Point mutations in a nanobody designed against an Azospirillum DUF6916 domain-containing protein

The starting design was a 115-residue nanobody (VHH), modelled against a DUF6916 domain-containing protein from Azospirillum.

Target sequence: MTELRALSSALFGPHLNTVFTMVSEEGLEIAATLVACNEHPRNTMRGTLRTAFDLLLECPAEEVPHFNGASFTISHPAVGSFGPVYVERINPATPAGADKAVFQIIFN

Starting design: QLQLVESGGGLVQAGGSMRLSCAASRNIDPFAMGWHRQAPGKQRELVAKIAYRKTEYADSVKGRFTISRDNTKNTVYLQMNSLKVEDTAVYYCAAQLFGEKEIYWGQGTQVTVSS

The two are predicted to dock like this:
């Protein structure tokens, strides 16, 4: 289990367009594809070694129940496991994504 | 804001089968649903849980019990086969909204397995 403070955007960039497994405390399991890893330098906390970033993941909307967000432990064969982290379900960015469930994880 | 009502319990001989039902007062799609049991003098324990398409079972009931749900009827079931005297307990339906800590409980239904 990787410590959350040790995670950086560089760890995830090589794994864009690959599937991550997310398992919630309630037992919900979602297979979601990492579609974006975005850095936010202006949100970086003073004195940290890590630039703030977020991850966007998605899967077909039909593959998940309706929910707004939950805490998940997340795993990937090449990255390992990390969490629990709060994963928020957000609206798709475009009308073409209306059949997708989109998830955001924020690392400050 | 969620009511859960169990039914289907009663007396059954060892080796027999029984199906419990849990009727919910509203749509159960956003809930993890589960069955717990409490035998006399013991702590309440998880028996089976269903979270969307994933199920989990206590080791003591694997292969004998099956949890399922019908979202169109807002109902969760526990099919209990090959019942043992050790399965004697009050069985409780539980529901937990994904992302929330609160657990809703039914009133329980008694299952008694006689030898």

With each chain numbered sequentially, the nanobody sat across two target segments, Glu25 to Glu29 and Glu62 to Phe67. Its Ala32, Gln96 and Gly99 met target Glu26, its Ala51 lay against Gly27, and its Lys54 formed a salt bridge with Glu29. Binder Asp29 contacted the second segment, while Tyr52 and Phe98 reached both.

All structures and effects on binding were computed rather than measured, reflecting how a structure prediction model judged the interface. Each design carried one binder mutation and was compared with the baseline, the best design up to that point.

1. Arg53 in CDR2, which only grazed target Glu62, was mutated to Pro. By the model's reckoning, this variant was a far weaker binder than the baseline. It had no reliable pose. Since the arginine made so little contact, proline may have acted by distorting the backbone beside binder Tyr52 and Lys54.

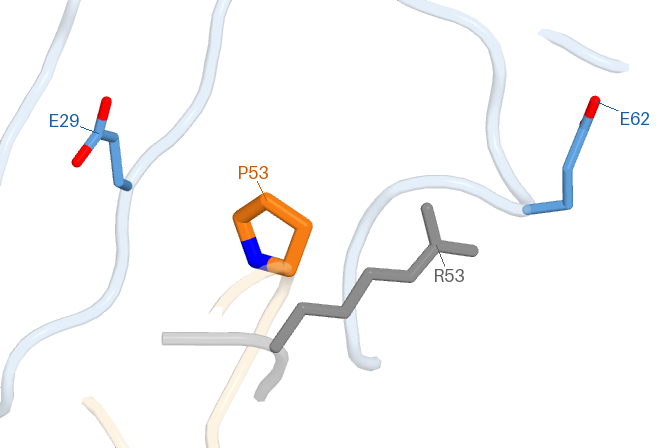
Binder Arg53 to Pro, with the old side chain in gray, the new one in orange, and target Glu29 and Glu62 in blue. Here and below, any dashes link polar atoms that lie close in one sampled model; the discussion ignores those that don't recur across predictions.

2. Pro30 in CDR1, in light contact with target His66, was changed to Tyr. In the prediction, the variant looked like a much worse binder than the baseline. It could not be placed with confidence, perhaps because the loop lost proline's rigidity and also had to accommodate a bulky ring.

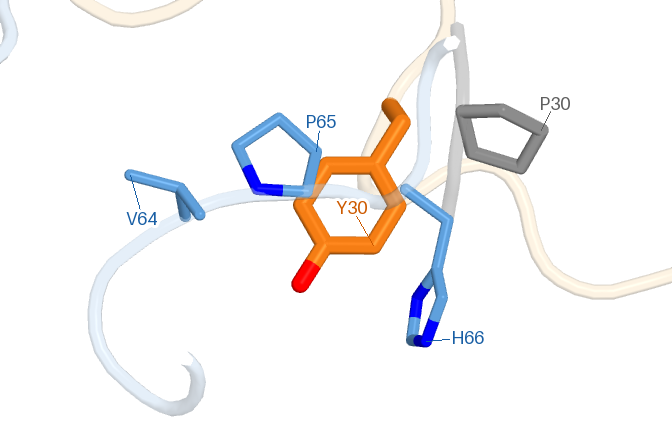
Binder Pro30 to Tyr, with target Val64, Pro65 and His66.

3. Asp29 in CDR1 lay against target Pro65 and hydrogen-bonded to the His66 backbone. Introduced into the baseline, Asp29 to Gln produced a large loss in predicted binding. No dependable pose emerged. A longer, neutral side chain probably could not fit where the short carboxylate had approached the target backbone.

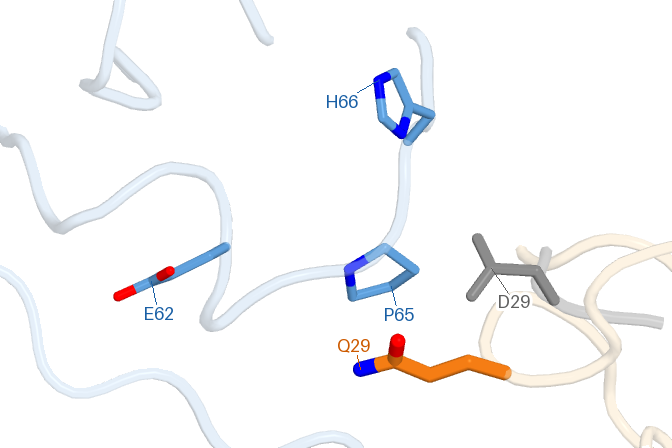
Binder Asp29 to Gln, with target Glu62, Pro65 and His66.

4. Gln96 in CDR3, which rested against target Glu26, was replaced with Tyr. The model rated this variant a far weaker binder than the baseline. Its placement was uncertain. The rigid ring may have crowded Glu26, which several binder residues already surrounded.

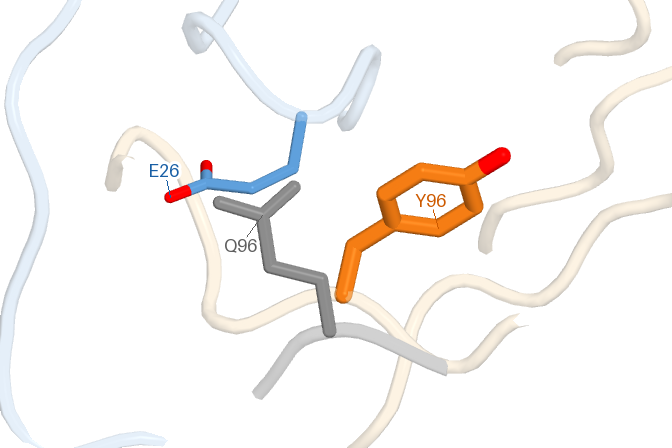
Binder Gln96 to Tyr, laid onto the earlier design's pose, with target Glu26.

5. Phe98 in CDR3, nestled among target Glu26, Leu28, Pro65 and Phe67, was mutated to His. The modelled variant looked like a much poorer binder than the baseline. No clear binding mode was found. The smaller, more polar imidazole was probably ill suited to this largely hydrophobic patch.

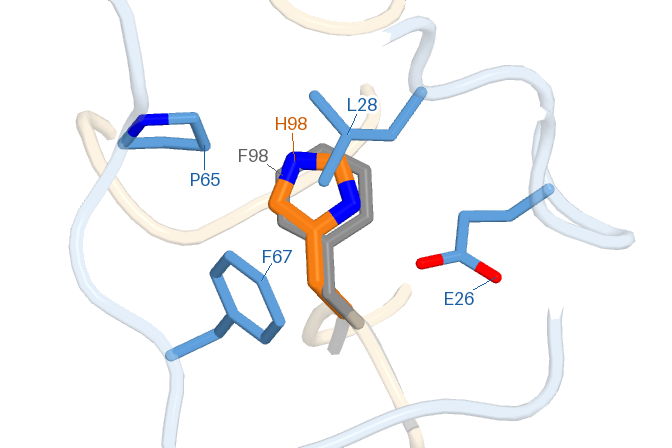
Binder Phe98 to His, with target Glu26, Leu28, Pro65 and Phe67.

6. Tyr52 in CDR2 covered target Leu28, Glu63, Val64 and Pro65 and hydrogen-bonded to the Glu62 backbone. Made in the baseline, Tyr52 to Met caused a steep drop in computed binding. The complex could not be modelled reliably. A flexible thioether presumably could not replace a broad ring bearing a hydrogen-bond donor.

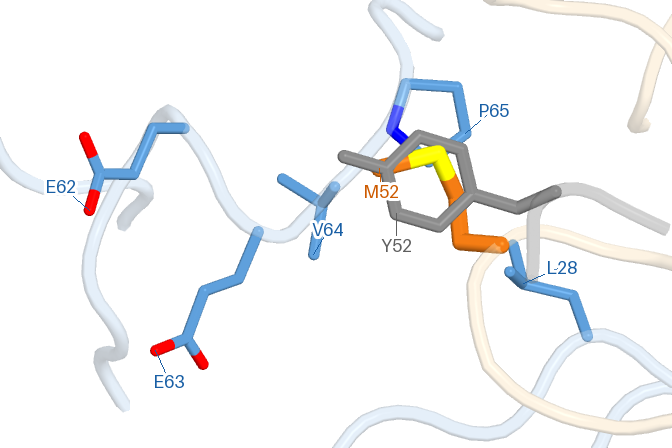
Binder Tyr52 to Met, with target Leu28 and Glu62 through Pro65.

7. Leu97 in CDR3, which only brushed target Glu26, was changed to Tyr. By the model's estimate, the variant was about as good a binder as the baseline, and the starting design was retained. The tyrosine skimmed target Glu26, His66, Phe67 and Asn68, apparently too lightly for its added surface to matter.

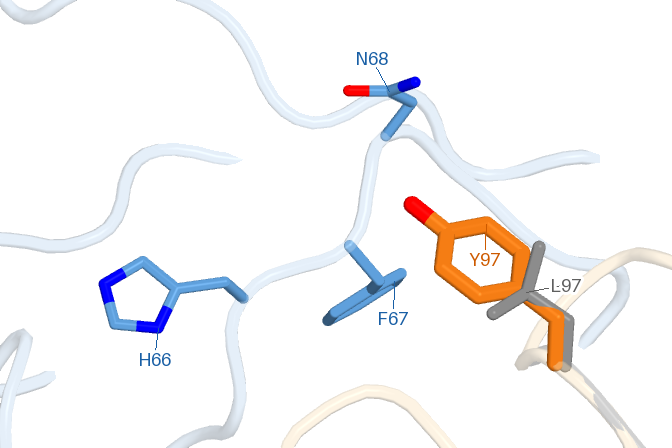
Binder Leu97 to Tyr, with target His66, Phe67 and Asn68.

8. Phe98 to Leu replaced the ring that contacted target Glu26, Leu28, Pro65 and Phe67. To the model, this looked like a far worse binder than the baseline. There was no trustworthy pose. Leucine is nonpolar but smaller and branched, which suggested that hydrophobicity alone was insufficient here.

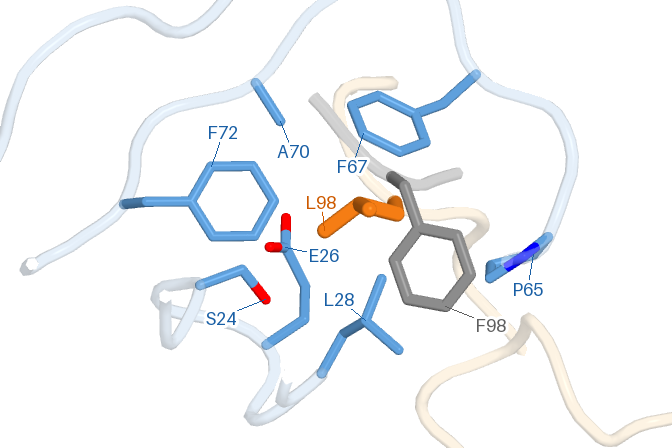
Binder Phe98 to Leu, with target residues including Leu28, Pro65, Phe67 and Phe72.

9. Phe98, seated on that same patch, was next mutated to Met. Introduced into the baseline, the mutation produced a large predicted loss of binding. The pose was again unresolved. Methionine offers reach but lacks the flat aromatic face that target Pro65 and Phe67 seemed to favor.

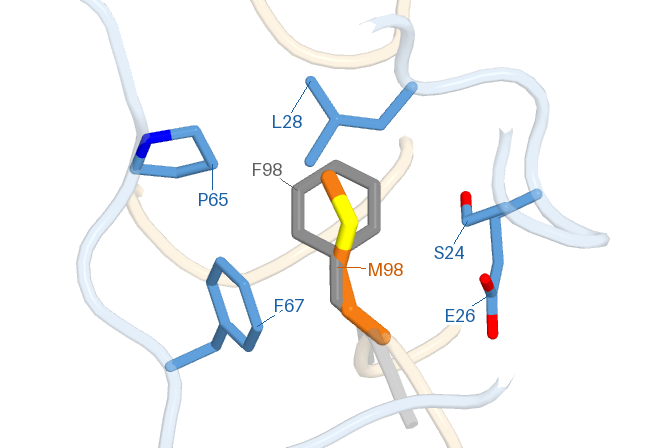
Binder Phe98 to Met, with target Ser24, Glu26, Leu28, Pro65 and Phe67.

10. Leu97, in marginal contact with target Glu26, was changed to Glu. By the model's reckoning, the variant was a stronger binder than the baseline, and it became the new baseline. Glu97 also only grazed Glu26, so its own contacts did not explain the gain. Elsewhere in this design, binder Asp29 also hydrogen-bonded to the target His66 side chain, and Tyr52 no longer pressed against target Leu28.

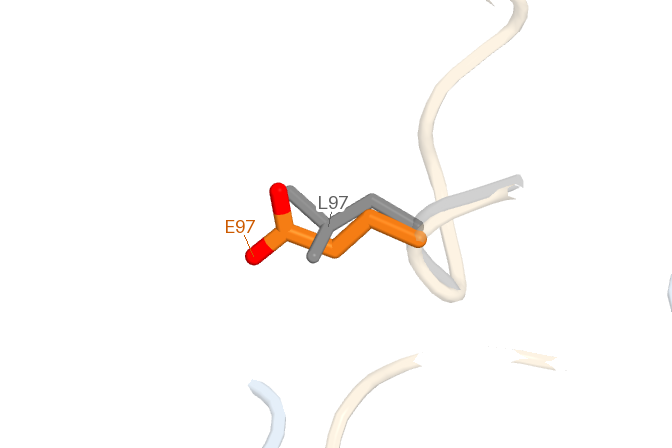
Binder Leu97 to Glu, with no target residue close enough to be drawn.

11. Lys49 in CDR2, at the fringe of target Glu25, Glu26 and Gly27, was mutated to Phe. As modelled, the variant looked like a much worse binder than the Glu97 baseline. It could not be positioned confidently. The lysine may have complemented this acidic stretch at a distance, or the ring may have fitted poorly.

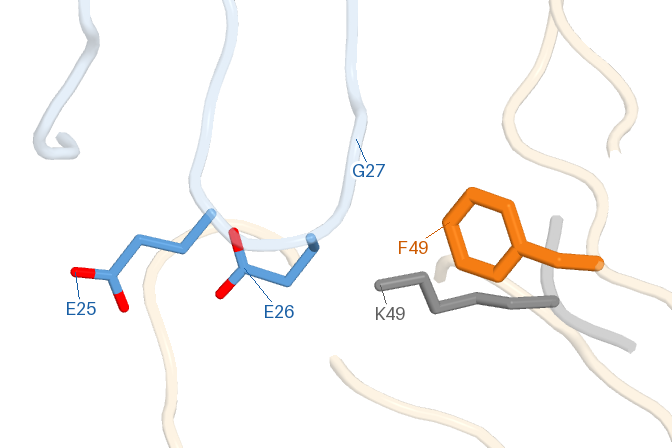
Binder Lys49 to Phe, with target Glu25, Glu26 and Gly27.

12. Binder Pro30 made only glancing contact with target His66. Placed in the baseline, Pro30 to Val produced a loss in predicted binding. Val30 settled against His66, and binder Ala32 regained its packing against target Glu26, but Asp29 lost its contact with target Pro65 and its hydrogen bonds to His66. Proline therefore probably served to hold Asp29 in position.

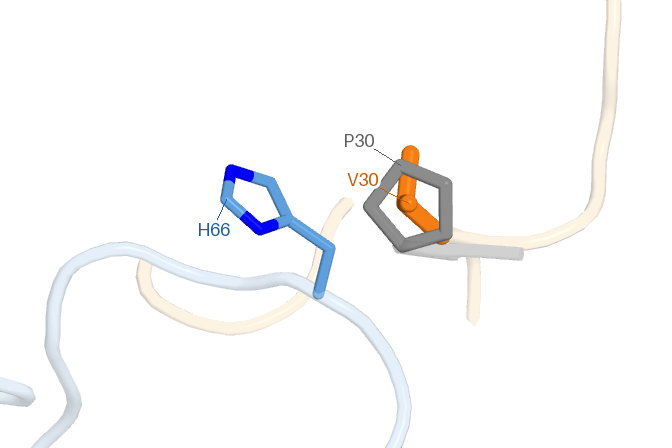
Binder Pro30 to Val, with target His66.

13. Tyr52, which lay on target Glu63, Val64 and Pro65 and hydrogen-bonded to the Glu62 backbone, was replaced with Arg. The model judged the variant a far weaker binder than the baseline. No credible pose was obtained. Despite the nearby target glutamates, a positive charge apparently could not substitute for aromatic packing.

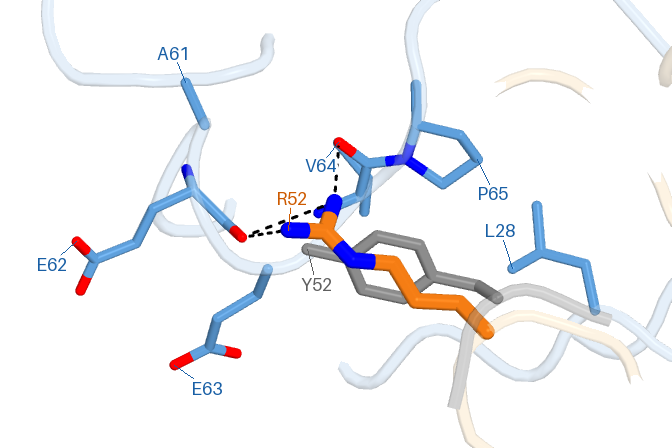
Binder Tyr52 to Arg, with target Leu28 and Ala61 through Pro65.

14. Asp29, which contacted target Pro65 and hydrogen-bonded to the backbone and side chain of His66, was changed to Lys. The variant looked, in the prediction, like a far worse binder than the baseline. Its binding mode was undefined. The long, positive side chain probably could neither fit the space nor accept hydrogen bonds as aspartate did.

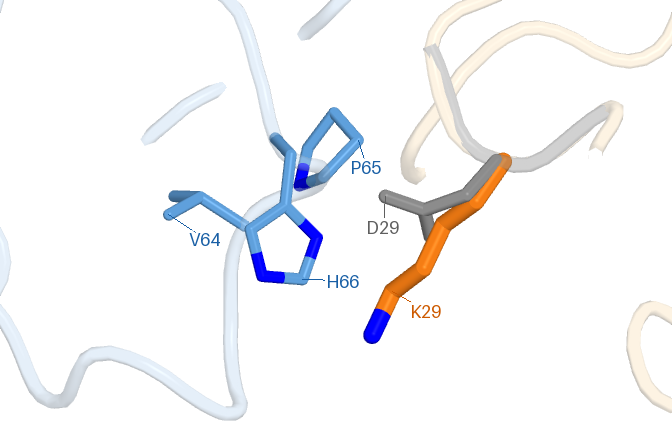
Binder Asp29 to Lys, laid onto the earlier design's pose, with target Val64, Pro65 and His66.

15. Binder Phe98 still bridged target Glu26, Leu28, Pro65 and Phe67. Introduced into the baseline, Phe98 to Thr brought a large loss in computed binding. The model found no convincing placement. A short, polar side chain would likely have left the patch uncovered.

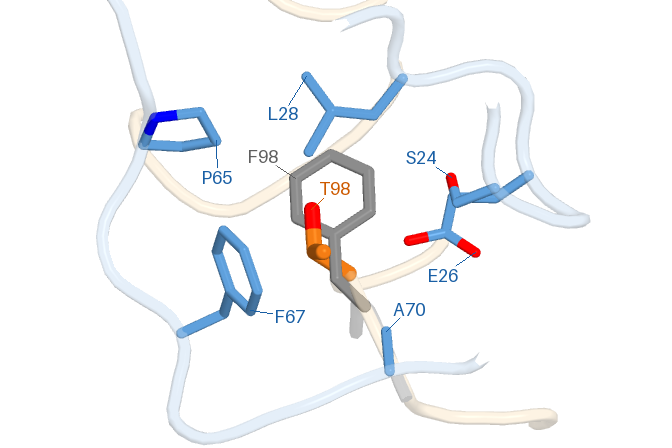
Binder Phe98 to Thr, with target residues including Glu26, Leu28, Pro65 and Phe67.

16. Phe98, with those same contacts, was mutated to Tyr. By the model's estimate, this variant was a stronger binder than the baseline, and Tyr98 was carried forward with Glu97. The new ring met the same target residues, consistent with a preference for a six-membered aromatic ring. No hydrogen bond from the hydroxyl to the target was seen, so the contacts left the gain unexplained.

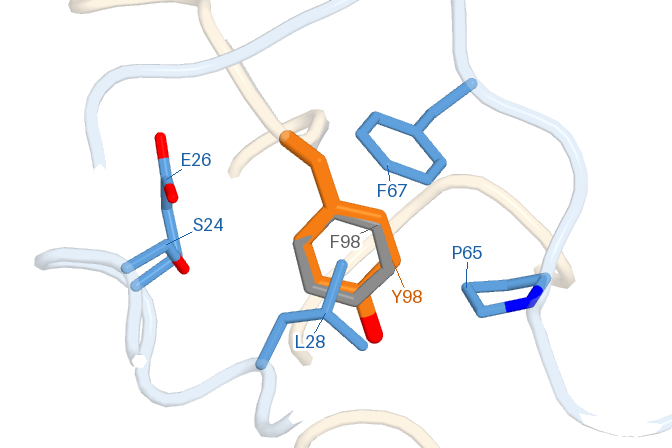
Binder Phe98 to Tyr, with target Ser24, Glu26, Leu28, Pro65 and Phe67.

17. Asp29, still against target Pro65 and hydrogen-bonded to His66, was changed to Gly. The modelled variant looked like a worse binder than the baseline and was not kept. Gly29 scarcely reached Pro65, and the hydrogen bonds were gone. The penalty was milder than with Gln or Lys, possibly because glycine added no bulk, although the baselines differed.

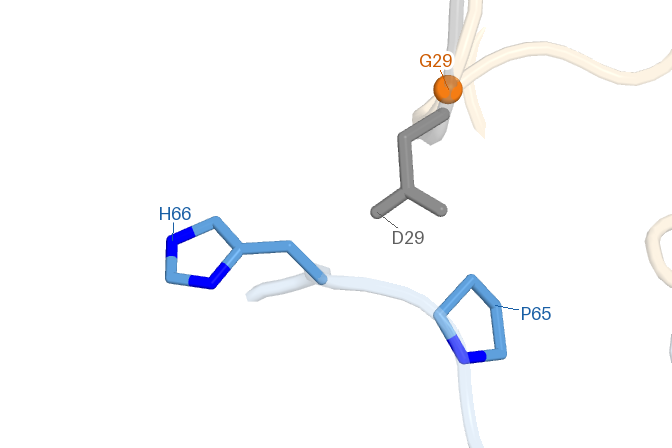
Binder Asp29 to Gly, with target Pro65 and His66.

18. Binder Tyr52 rested on target Glu63, Val64 and Pro65 and hydrogen-bonded to the Glu62 backbone. Introduced into the baseline, Tyr52 to Trp produced a gain in predicted binding and was kept. Trp52 preserved that packing, extended it to target Leu28, and hydrogen-bonded to the Glu63 backbone instead. The larger indole probably spanned the two target segments better while still supplying a donor.

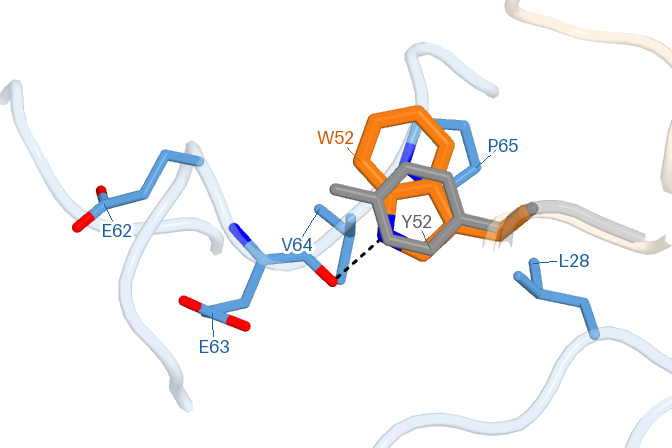
Binder Tyr52 to Trp, with target Leu28 and Glu62 through Pro65.

The best design combined Leu97 to Glu, Phe98 to Tyr and Tyr52 to Trp. It was predicted to bind far better than the starting design, and its interface was modelled with confidence.

Final design: QLQLVESGGGLVQAGGSMRLSCAASRNIDPFAMGWHRQAPGKQRELVAKIAWRKTEYADSVKGRFTISRDNTKNTVYLQMNSLKVEDTAVYYCAAQEYGEKEIYWGQGTQVTVSS

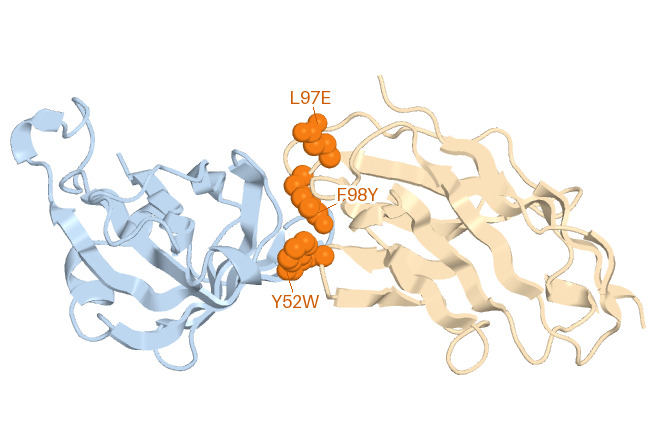
The final complex, with the target in pale blue, the binder in pale orange, and the side chains that differ from the start as orange spheres.

Overall, the predictions favored a binder that laid two aromatic side chains across target Leu28 and Pro65. Position 98 called for a six-membered ring, with Tyr ahead of Phe, and His, Leu, Met and Thr far behind. Position 52 called for a broad ring with a hydrogen-bond donor, with Trp ahead of Tyr, and Met and Arg far behind. In CDR1, the preferred pair was a short Asp29 bonded to target His66 and a Pro30 that appeared to position it.

Around this core, binder Arg53 and Lys54 formed salt bridges with target Glu63 and Glu29, respectively, while the small Ala32, Ala51 and Gly99 lay against target Glu26 or Gly27. Of these, only Arg53 was varied. Peripheral position 97 tolerated different side chains and did best with Glu. The predictions argued against proline at 53, against aromatic rings in place of Pro30, Lys49 or Gln96, and against lengthening or removing the side chain of Asp29.